# Mutating a minibinder against an archaeal KaiC-like domain-containing protein

Target sequence: MNIDELKKRLKEYNEPLSLGINTSLSAYIDTIKLLMDEFTSNKNIHLIYISATIPSRSISSILEIYGIDEKKVFYVDCISHLMMNVAESKENTVYVESPTMLENIMLKTQYILNKNVKDVAVVVVDSINSLAIHNDMKILSEFLHLFVTFLRSRNSYMVILSIKEQATQEIMSIINFVSDETLEVD

Starting binder sequence: MNKRKRKKRKKELIKEIEKLLEKISDPFIKAIFEIVLEKILENPDASEKELERKLKKLIKIAKEFVN

A model of the two together, with the target as the first chain:
Amino acid sequence: MNIDELKKRLKEYNEPLSLGINTSLSAYIDTIKLLMDEFTSNKNIHLIYISATIPSRSISSILEIYGIDEKKVFYVDCISHLMMNVAESKENTVYVESPTMLENIMLKTQYILNKNVKDVAVVVVDSINSLAIHNDMKILSEFLHLFVTFLRSRNSYMVILSIKEQATQEIMSIINFVSDETLEVD
Amino acid sequence: MNKRKRKKRKKELIKEIEKLLEKISDPFIKAIFEIVLEKILENPDASEKELERKLKKLIKIAKEFVN
């Protein structure tokens, strides 16, 4: 589907589900923008962005270029320590020292939910491809299944991003297994 | 500032970004910034001042990824 079709599909969701999105590299930034717009503005819910592909401050700066309001956005930054050897204290951001620390990613997400969210949220994983670089695939599969189950108990959406140019058959099998629906975006 | 000076400054900023992108070794990160630059330049509603500001911000972000 193209970006306009994705926008329509996102608007149609009225209750939480687990969603896999396999996006082309060319549509990657537009996909993130639509997720931010749909969930934080149109649905008016908090978004927790798990940044494992590029540092959270870089994503935030790119979104500012597009004029996205981030007042309902929190980050779980899994990659800044590895890529930049810098950790900044920011009110809306918590850090995990490595993308190998999967349990800590879930614990930091739970911390944000408990502190800031009374009802429904959306958690976006950016991306399963990036987590797969650092983790055994069986361990990653078990983690994502546990994470989806946890978010379901919190009445919250889960969105798992995959980048088509980095996807393997094994990655796609995991996404299809843990997701209620999987979308292909170009 | 007059139109001629703004055009020259815009060209200088784009050239600076293109130089920075050539220095980024990770092809995925490079592609992301090329896409962002393209989106900035094709926005029909941006004022010249807003365009310059966005280009400067992209330069700042891209510098963090240069080897």
């Amino acid at each position: 589907m193209n970006i306009d079709e994705l926008k329509k599909r996102l608007k149609e969701y009225n209750e939480p589900l687990s969603l896999g999105i396999n996006t082309s590299l060319s549509a990657y930034i537009d996909t993130i923008k639509l997720l931010m717009d749909e969930f934080t503005s149109n649905k008016n819910i908090h978004l927790i962005y798990i940044s494992a592909t590029i540092p959270s401050r870089s994503i935030s700066s790119i979104l500012e270029i597009y004029g996205i309001d981030e007042k309902k956005v929190f980050y779980v930054d899994c990659i800044s320590h590895l890529m930049m050897n810098v950790a900044e204290s920011k009110e809306n951001t918590v850090y995990v020292e490595s993308p190998t620390m999967l349990e800590n990613i879930m614990l930091k997400t739970q911390y944000i939910l408990n502190k800031n969210v009374k009802d429904v949220a959306v958690v976006v994983v950016d991306s399963i491809n990036s987590l797969a670089i650092h983790n055994d695939m069986k361990i990653l599969s078990e983690f994502l299944h546990l994470f989806v189950t946890f978010l379901r108990s919190r009445n919250s959406y889960m969105v798992i991003l995959s980048i088509k140019e980095q996807a393997t058959q094994e990655i796609m099998s995991i996404i299809n297994f843990v997701s209620d629906e999987t979308l292909e975006v170009d | 500032m007059n139109k001629r000076k703004r055009k020259k400054r815009k060209k200088e900023l784009i050239k600076e970004i293109e130089k920075l992108l050539e220095k980024i070794s990770d092809p995925f990160i490079k592609a992301i910034f090329e896409i962002v630059l393209e989106k900035i330049l094709e926005n029909p509603d941006a004022s010249e001042k807003e365009l310059e500001r966005k280009l400067k911000k992209l330069i700042k972000i891209a510098k963090e990824f240069v080897n």

All structures and outcomes described here are model predictions, and none has been tested experimentally.

## Step 1: L58P/I61M

Both mutations fall in helix 3 of the starting binder, our first parent. L58 only grazes target I65, while I61 rests against target S58 and S61.

The binder bearing L58P/I61M is predicted to perform far worse than the parent and is dropped. It cannot be placed reliably on the target. Proline lacks the backbone NH that a helix needs, so distortion is plausible, although I61M may also contribute.

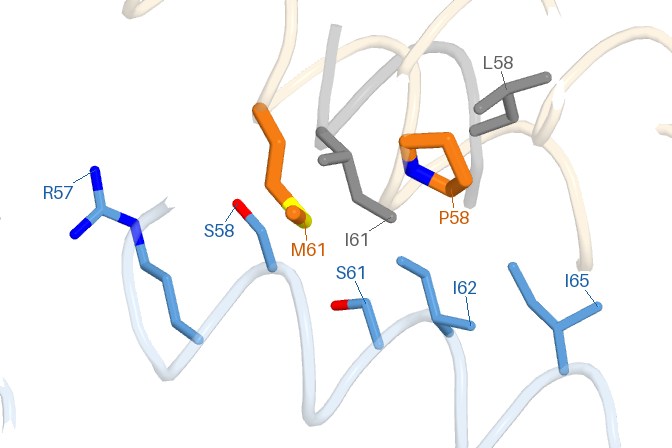
L58P/I61M near target S58, S61 and I65, with old side chains gray, new ones orange and target residues blue. Dashes in these pictures mark polar contacts in a single prediction; a bond that most other predictions lack is treated as absent in the text.

## Step 2: A31M/V36A

In binder helix 2, A31 touches target L25 and V36 touches target I62.

The variant shows a large loss of predicted affinity, so the parent stays. No dependable bound structure emerges. Methionine may crowd a space sized for alanine, or shortening V36 may remove useful nonpolar contact.

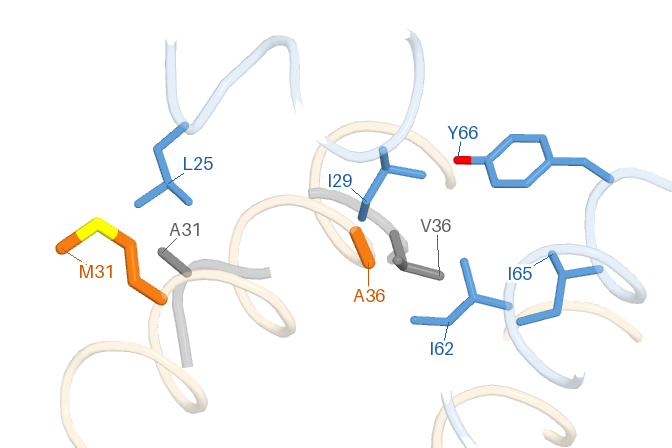
A31M/V36A with target L25, I29 and I62.

## Step 3: F28Y/K54R

F28, in binder helix 2, nestles among target L25, Y28, T53, I163 and Q166. K54, in helix 3, lies against target I65 and hydrogen-bonds to its backbone.

The predicted consequence for complex formation is a loss, and neither mutation is kept. R54 preserves the lysine's contacts, but the new tyrosine touches only target L25, E165 and Q166. Its extra hydroxyl may make the ring too long for its old niche. New contacts from binder V36 and R53 apparently do not compensate.

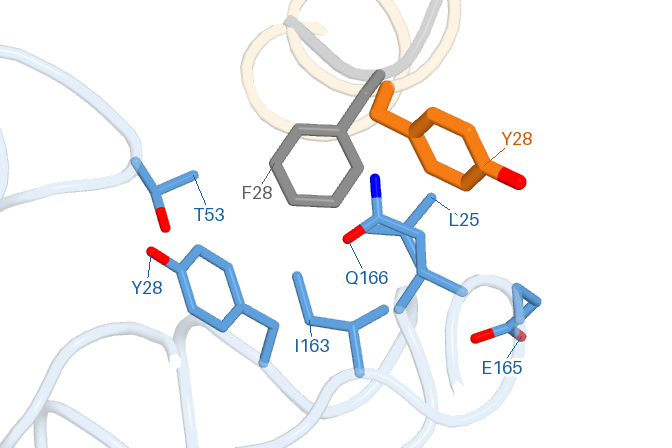
F28Y among target L25, Y28, T53, I163, E165 and Q166.

## Step 4: I32Y/K57M

Binder I32, in helix 2, meets target Y28 and I29. K57, in helix 3, runs along target S61, E64 and I65, forming a salt bridge with that glutamate.

This variant's computed affinity sinks far below the parent's, and it is discarded. There is no trustworthy complex to inspect. Tyrosine may be too bulky for position 32, but its effect cannot be separated from that of K57M.

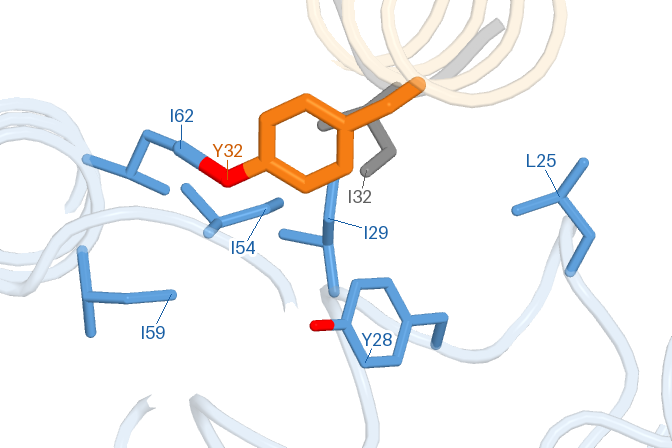
I32Y with target Y28, I29 and I54.

## Step 5: V36L/K57Y

Leucine replaces the binder valine touching target I62, and tyrosine replaces the lysine paired with target E64.

After V36L/K57Y, the binder is expected to bind much more loosely, so the parent stands. Its position on the target is uncertain. Both replacements add bulk, which could keep the two binder helices from seating together.

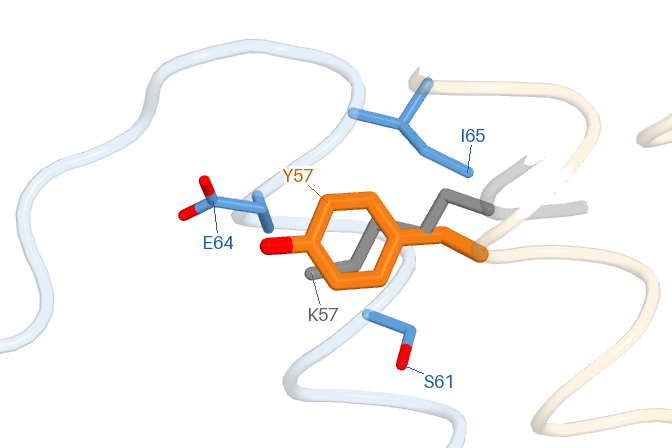
K57Y beside target S61, E64 and I65.

## Step 6: I35M/F65K

I35, in binder helix 2, contacts target L25 and S26. F65, in helix 3, covers target P55, S58, M83 and M84.

The binder bearing I35M/F65K falls far short of the parent in the prediction and is set aside. M35 keeps both neighbors, whereas K65 trades the ring's packing for a hydrogen bond to target S58. Binder K57 also loses target S61, and binder I61 loses target S58. Helix 3 may sit less snugly, though either mutation could be responsible.

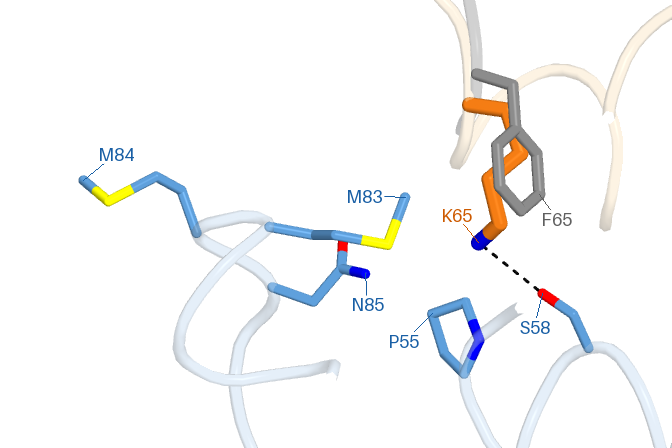
F65K with target P55, S58, M83 and M84.

## Step 7: F28T/F65N

Small polar residues replace two binder rings: F28, in the niche around target L25 and I163, and F65, over target P55, M83 and M84.

The variant gains predicted affinity and becomes the parent. Both rings' packing disappears, but T28 hydrogen-bonds to target Q166 and N65 to target S58. Between them, binder F33 and I61 now reach target I62, and binder V36 reaches target I29. Smaller residues at the ends may let the hydrophobic middle settle closer. Evidently, losing F65 can be tolerated, whatever caused the decline in step 6.

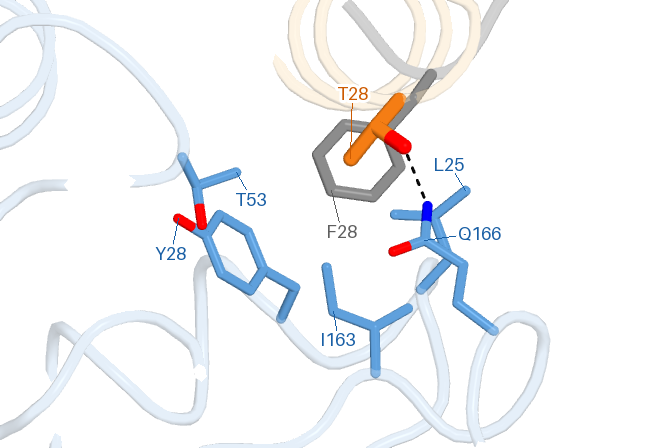
F28T with target L25, T53, I163 and Q166.

## Step 8: E64D/N65H

In binder helix 3, E64 leans on target R57 and forms a salt bridge with it, while N65 hydrogen-bonds to target S58.

Modelled complex formation is about the same, and the parent is retained. D64 keeps the salt bridge and H65 the hydrogen bond. Both touch target M84, and H65 also meets target P55. Extra contact with these loops seems to add little.

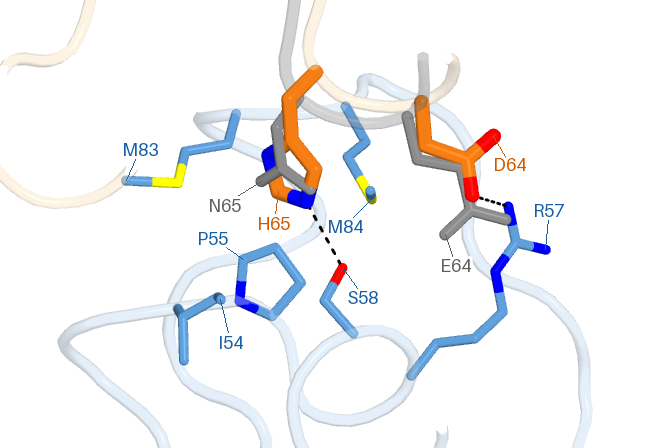
E64D/N65H near target P55, R57, S58 and M84.

## Step 9: K54M/K57Y

Both binder lysines lie against target I65, and K57 also touches target E64 and pairs with its charge.

This variant's predicted affinity drops below the parent's, so both lysines stay. M54 still touches target I65, while Y57 spans target S61, E64 and I65, replacing the salt bridge with a hydrogen bond. Binder K60 now approaches the similarly charged target R57. Repulsion or the ring's bulk may matter, but the contacts give no clear cause.

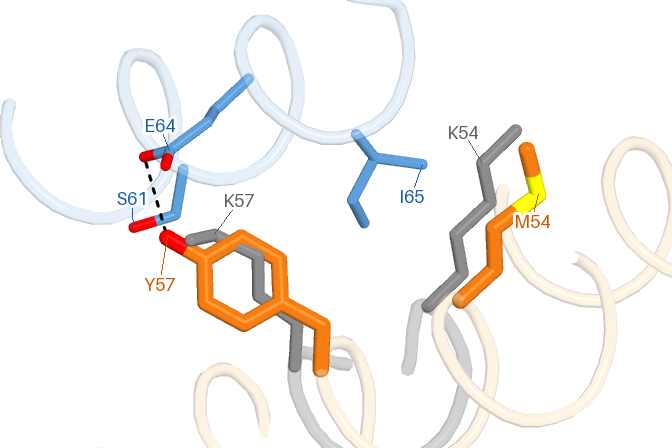
K54M/K57Y along target S61, E64 and I65.

## Step 10: I61K/E64L

Binder I61 sits against target S58, S61 and I62, and binder E64 pairs with target R57.

After I61K/E64L, binding is expected to be far weaker, and the pair is rejected. No convincing bound arrangement is found. Plausibly, lysine brings a charge into a tightly packed spot, while leucine leaves the target arginine without its partner.

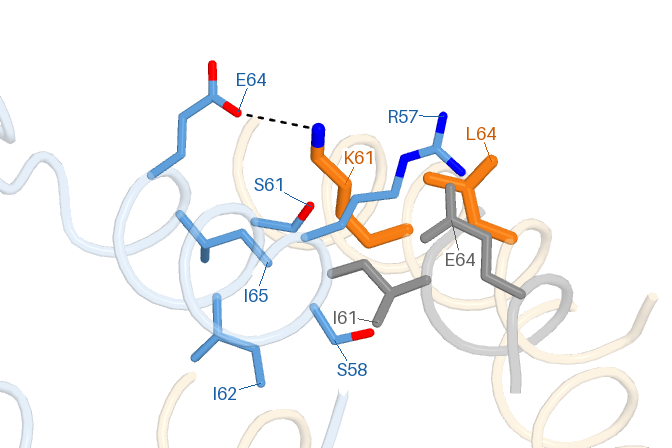
I61K/E64L with target R57, S58, S61 and I62.

## Step 11: I29T/I32M

In binder helix 2, I29 just brushes target T53 and I54, while I32 fits against target Y28, I29 and I54.

The binder bearing I29T/I32M is predicted to trail the parent by a wide margin and is not kept. Yet T29 touches target I54 and M32 retains the isoleucine's partners, so the contacts do not explain the result. One possibility is that flexible methionine fits less well than a compact, branched side chain.

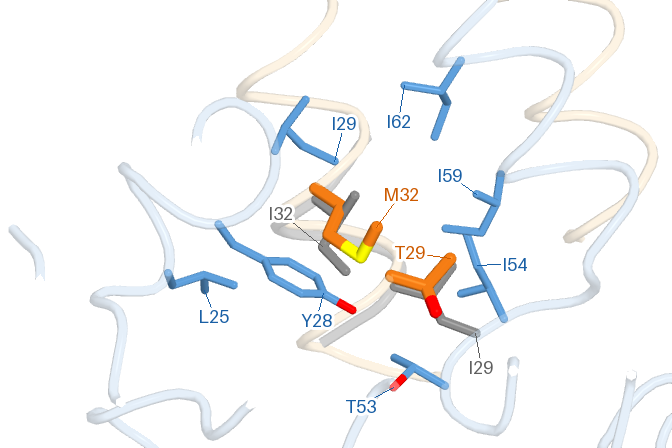
I29T/I32M with target Y28, I29, T53 and I54.

## Step 12: T28M/I40D

Binder T28 hydrogen-bonds to target Q166, and I40, farther along helix 2, rests on target I65.

The variant suffers a large loss of predicted affinity, leaving the parent unchanged. M28 contacts target L25, T53, I163 and Q166. D40 gives up target I65 for a hydrogen bond to Y66. Elsewhere, binder K39 bonds to the backbone of target S26, and binder V36 loses target I62. A carboxylate beside nonpolar surface is costly to dehydrate, which may outweigh the new contacts, though T28M could share the blame.

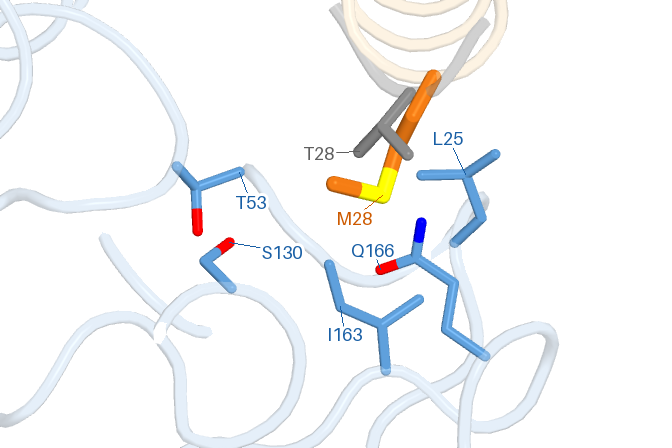
T28M among target L25, T53, I163 and Q166.

## Step 13: I32V/K39D

Binder I32 contacts target Y28, I29 and I54. K39, also in helix 2, forms a salt bridge with target D30.

The predicted effect on complex formation is a gain, and both mutations enter the parent. V32 keeps target Y28 and I54. D39 lies against target Y66 and hydrogen-bonds to it, despite the nearby negative charge of target D30. Packing shifts elsewhere: binder T28 gains target Y28 and T53, binder V36 exchanges target I29 for I65, and binder I35 and I61 lose target L25 and S58, respectively. The smaller valine or the new bond may improve the fit enough to offset the repulsion.

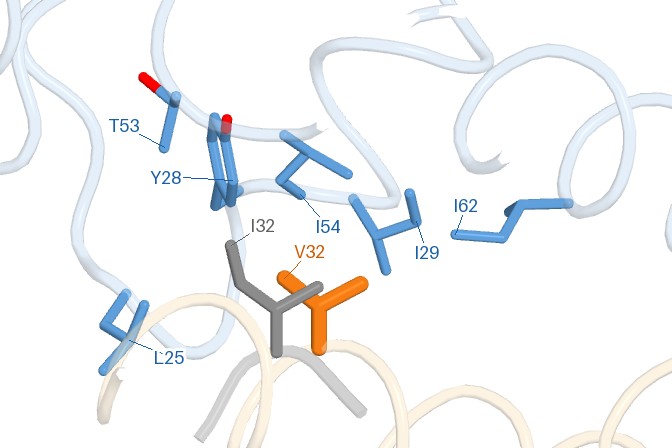
I32V with target Y28, I29 and I54.

## Step 14: T28V/K57I

Binder T28 now touches target Y28 and T53 while bonding to Q166. Binder K57 lies along target S61, E64 and I65, with its salt bridge intact.

This variant's predicted affinity rises above the parent's, making it the new parent. V28, similar to threonine in shape, loses the hydrogen bond but adds target L25 and I163. I57 keeps the lysine's neighbors without the salt bridge, and binder I61 regains target S58. Together, the branched nonpolar side chains seem worth more than the polar interactions they replace.

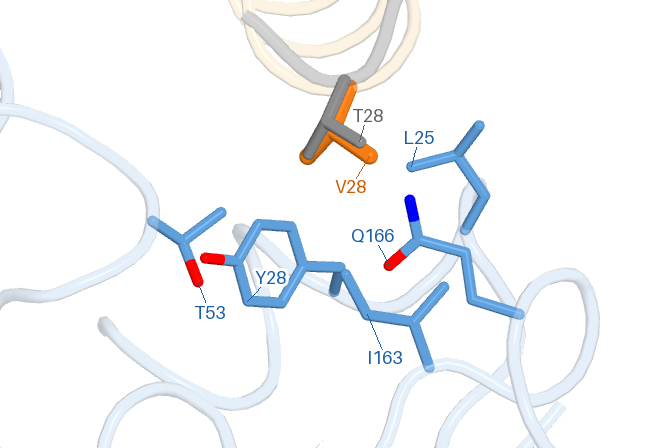
T28V among target L25, Y28, T53 and I163.

## Step 15: M1N/E64D

M1, in the binder's N-terminal loop, has no lasting contact with the target. Binder E64 pairs with target R57.

After M1N/E64D, the binder is expected to bind about as before, and the parent stays. N1 remains free of the target, while D64 only skims target R57 and N85. This suggests that the salt bridge is dispensable here.

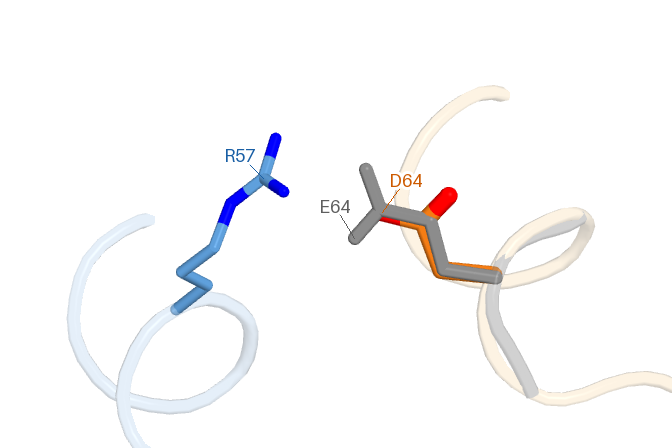
E64D beside target R57.

## Step 16: P27A/I57H

P27, in binder helix 2, lightly touches target L25, and binder I57 lies across target S61, E64 and I65.

The binder bearing P27A/I57H is predicted to underperform the parent and is dropped. A27 makes no persistent contact. H57 keeps the same neighbors and adds a hydrogen bond to target S61, but binder I61 loses target I62. The ring may disturb nearby packing, or removing proline may alter helix 2.

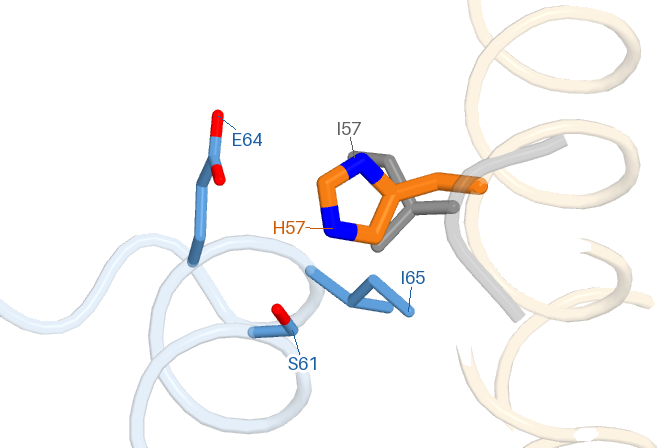
I57H along target S61, E64 and I65.

## Step 17: N2T/K23R

Neither N2, in the binder's opening loop, nor K23, in helix 1, consistently touches the target.

The variant's predicted affinity is about level with the parent's, and it is not adopted. T2 and R23 also stay out of the interface, which probably explains why little changes.

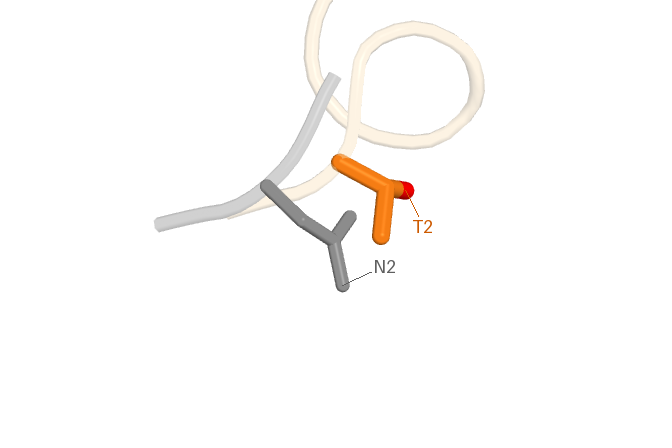
N2T, with no target residue close enough to be drawn.

## The final design and what this target wants

The best design comes from step 14 and carries F28V/I32V/K39D/K57I/F65N relative to the start. It is predicted to bind far better than the starting binder, and its interface is modelled with confidence.

Final binder sequence: MNKRKRKKRKKELIKEIEKLLEKISDPVIKAVFEIVLEDILENPDASEKELERKLKILIKIAKENVN

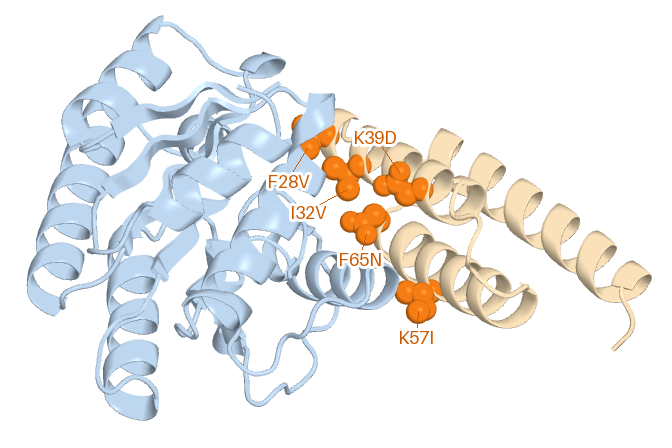
The final complex, with the target pale blue, the binder pale orange and side chains that differ from the start as orange spheres.

The predictions favor a closely fitted, mostly nonpolar face built from binder helices 2 and 3. Because mutations came in pairs, each positional preference is an inference.

On helix 2, compact valines at 28 and 32 suit the patch formed by target L25, Y28, I29, T53, I54 and I163, with binder A31 and I35 alongside. Binder F33, V36 and I40 supply hydrophobic cover for target I62, I65 and Y66. On helix 3, branched isoleucines at 57 and 61 fit the target helix from S58 to I65.

Polar residues complete this face: binder D39 hydrogen-bonds to target Y66, N65 to target S58, and K54 to the backbone of target I65. Binder R53 and E64 form salt bridges with target E64 and R57, respectively, although charge pairing appears less decisive than fit, since the bridges from positions 39 and 57 both vanish in improved designs.

The predictions argue against proline within helix 3, larger side chains at 31 and 32, tyrosine at 28, rings at 57, resizing V36, and charges at 40 or 61. Above all, they favor side chains that leave the packing around target I62 and I65 intact.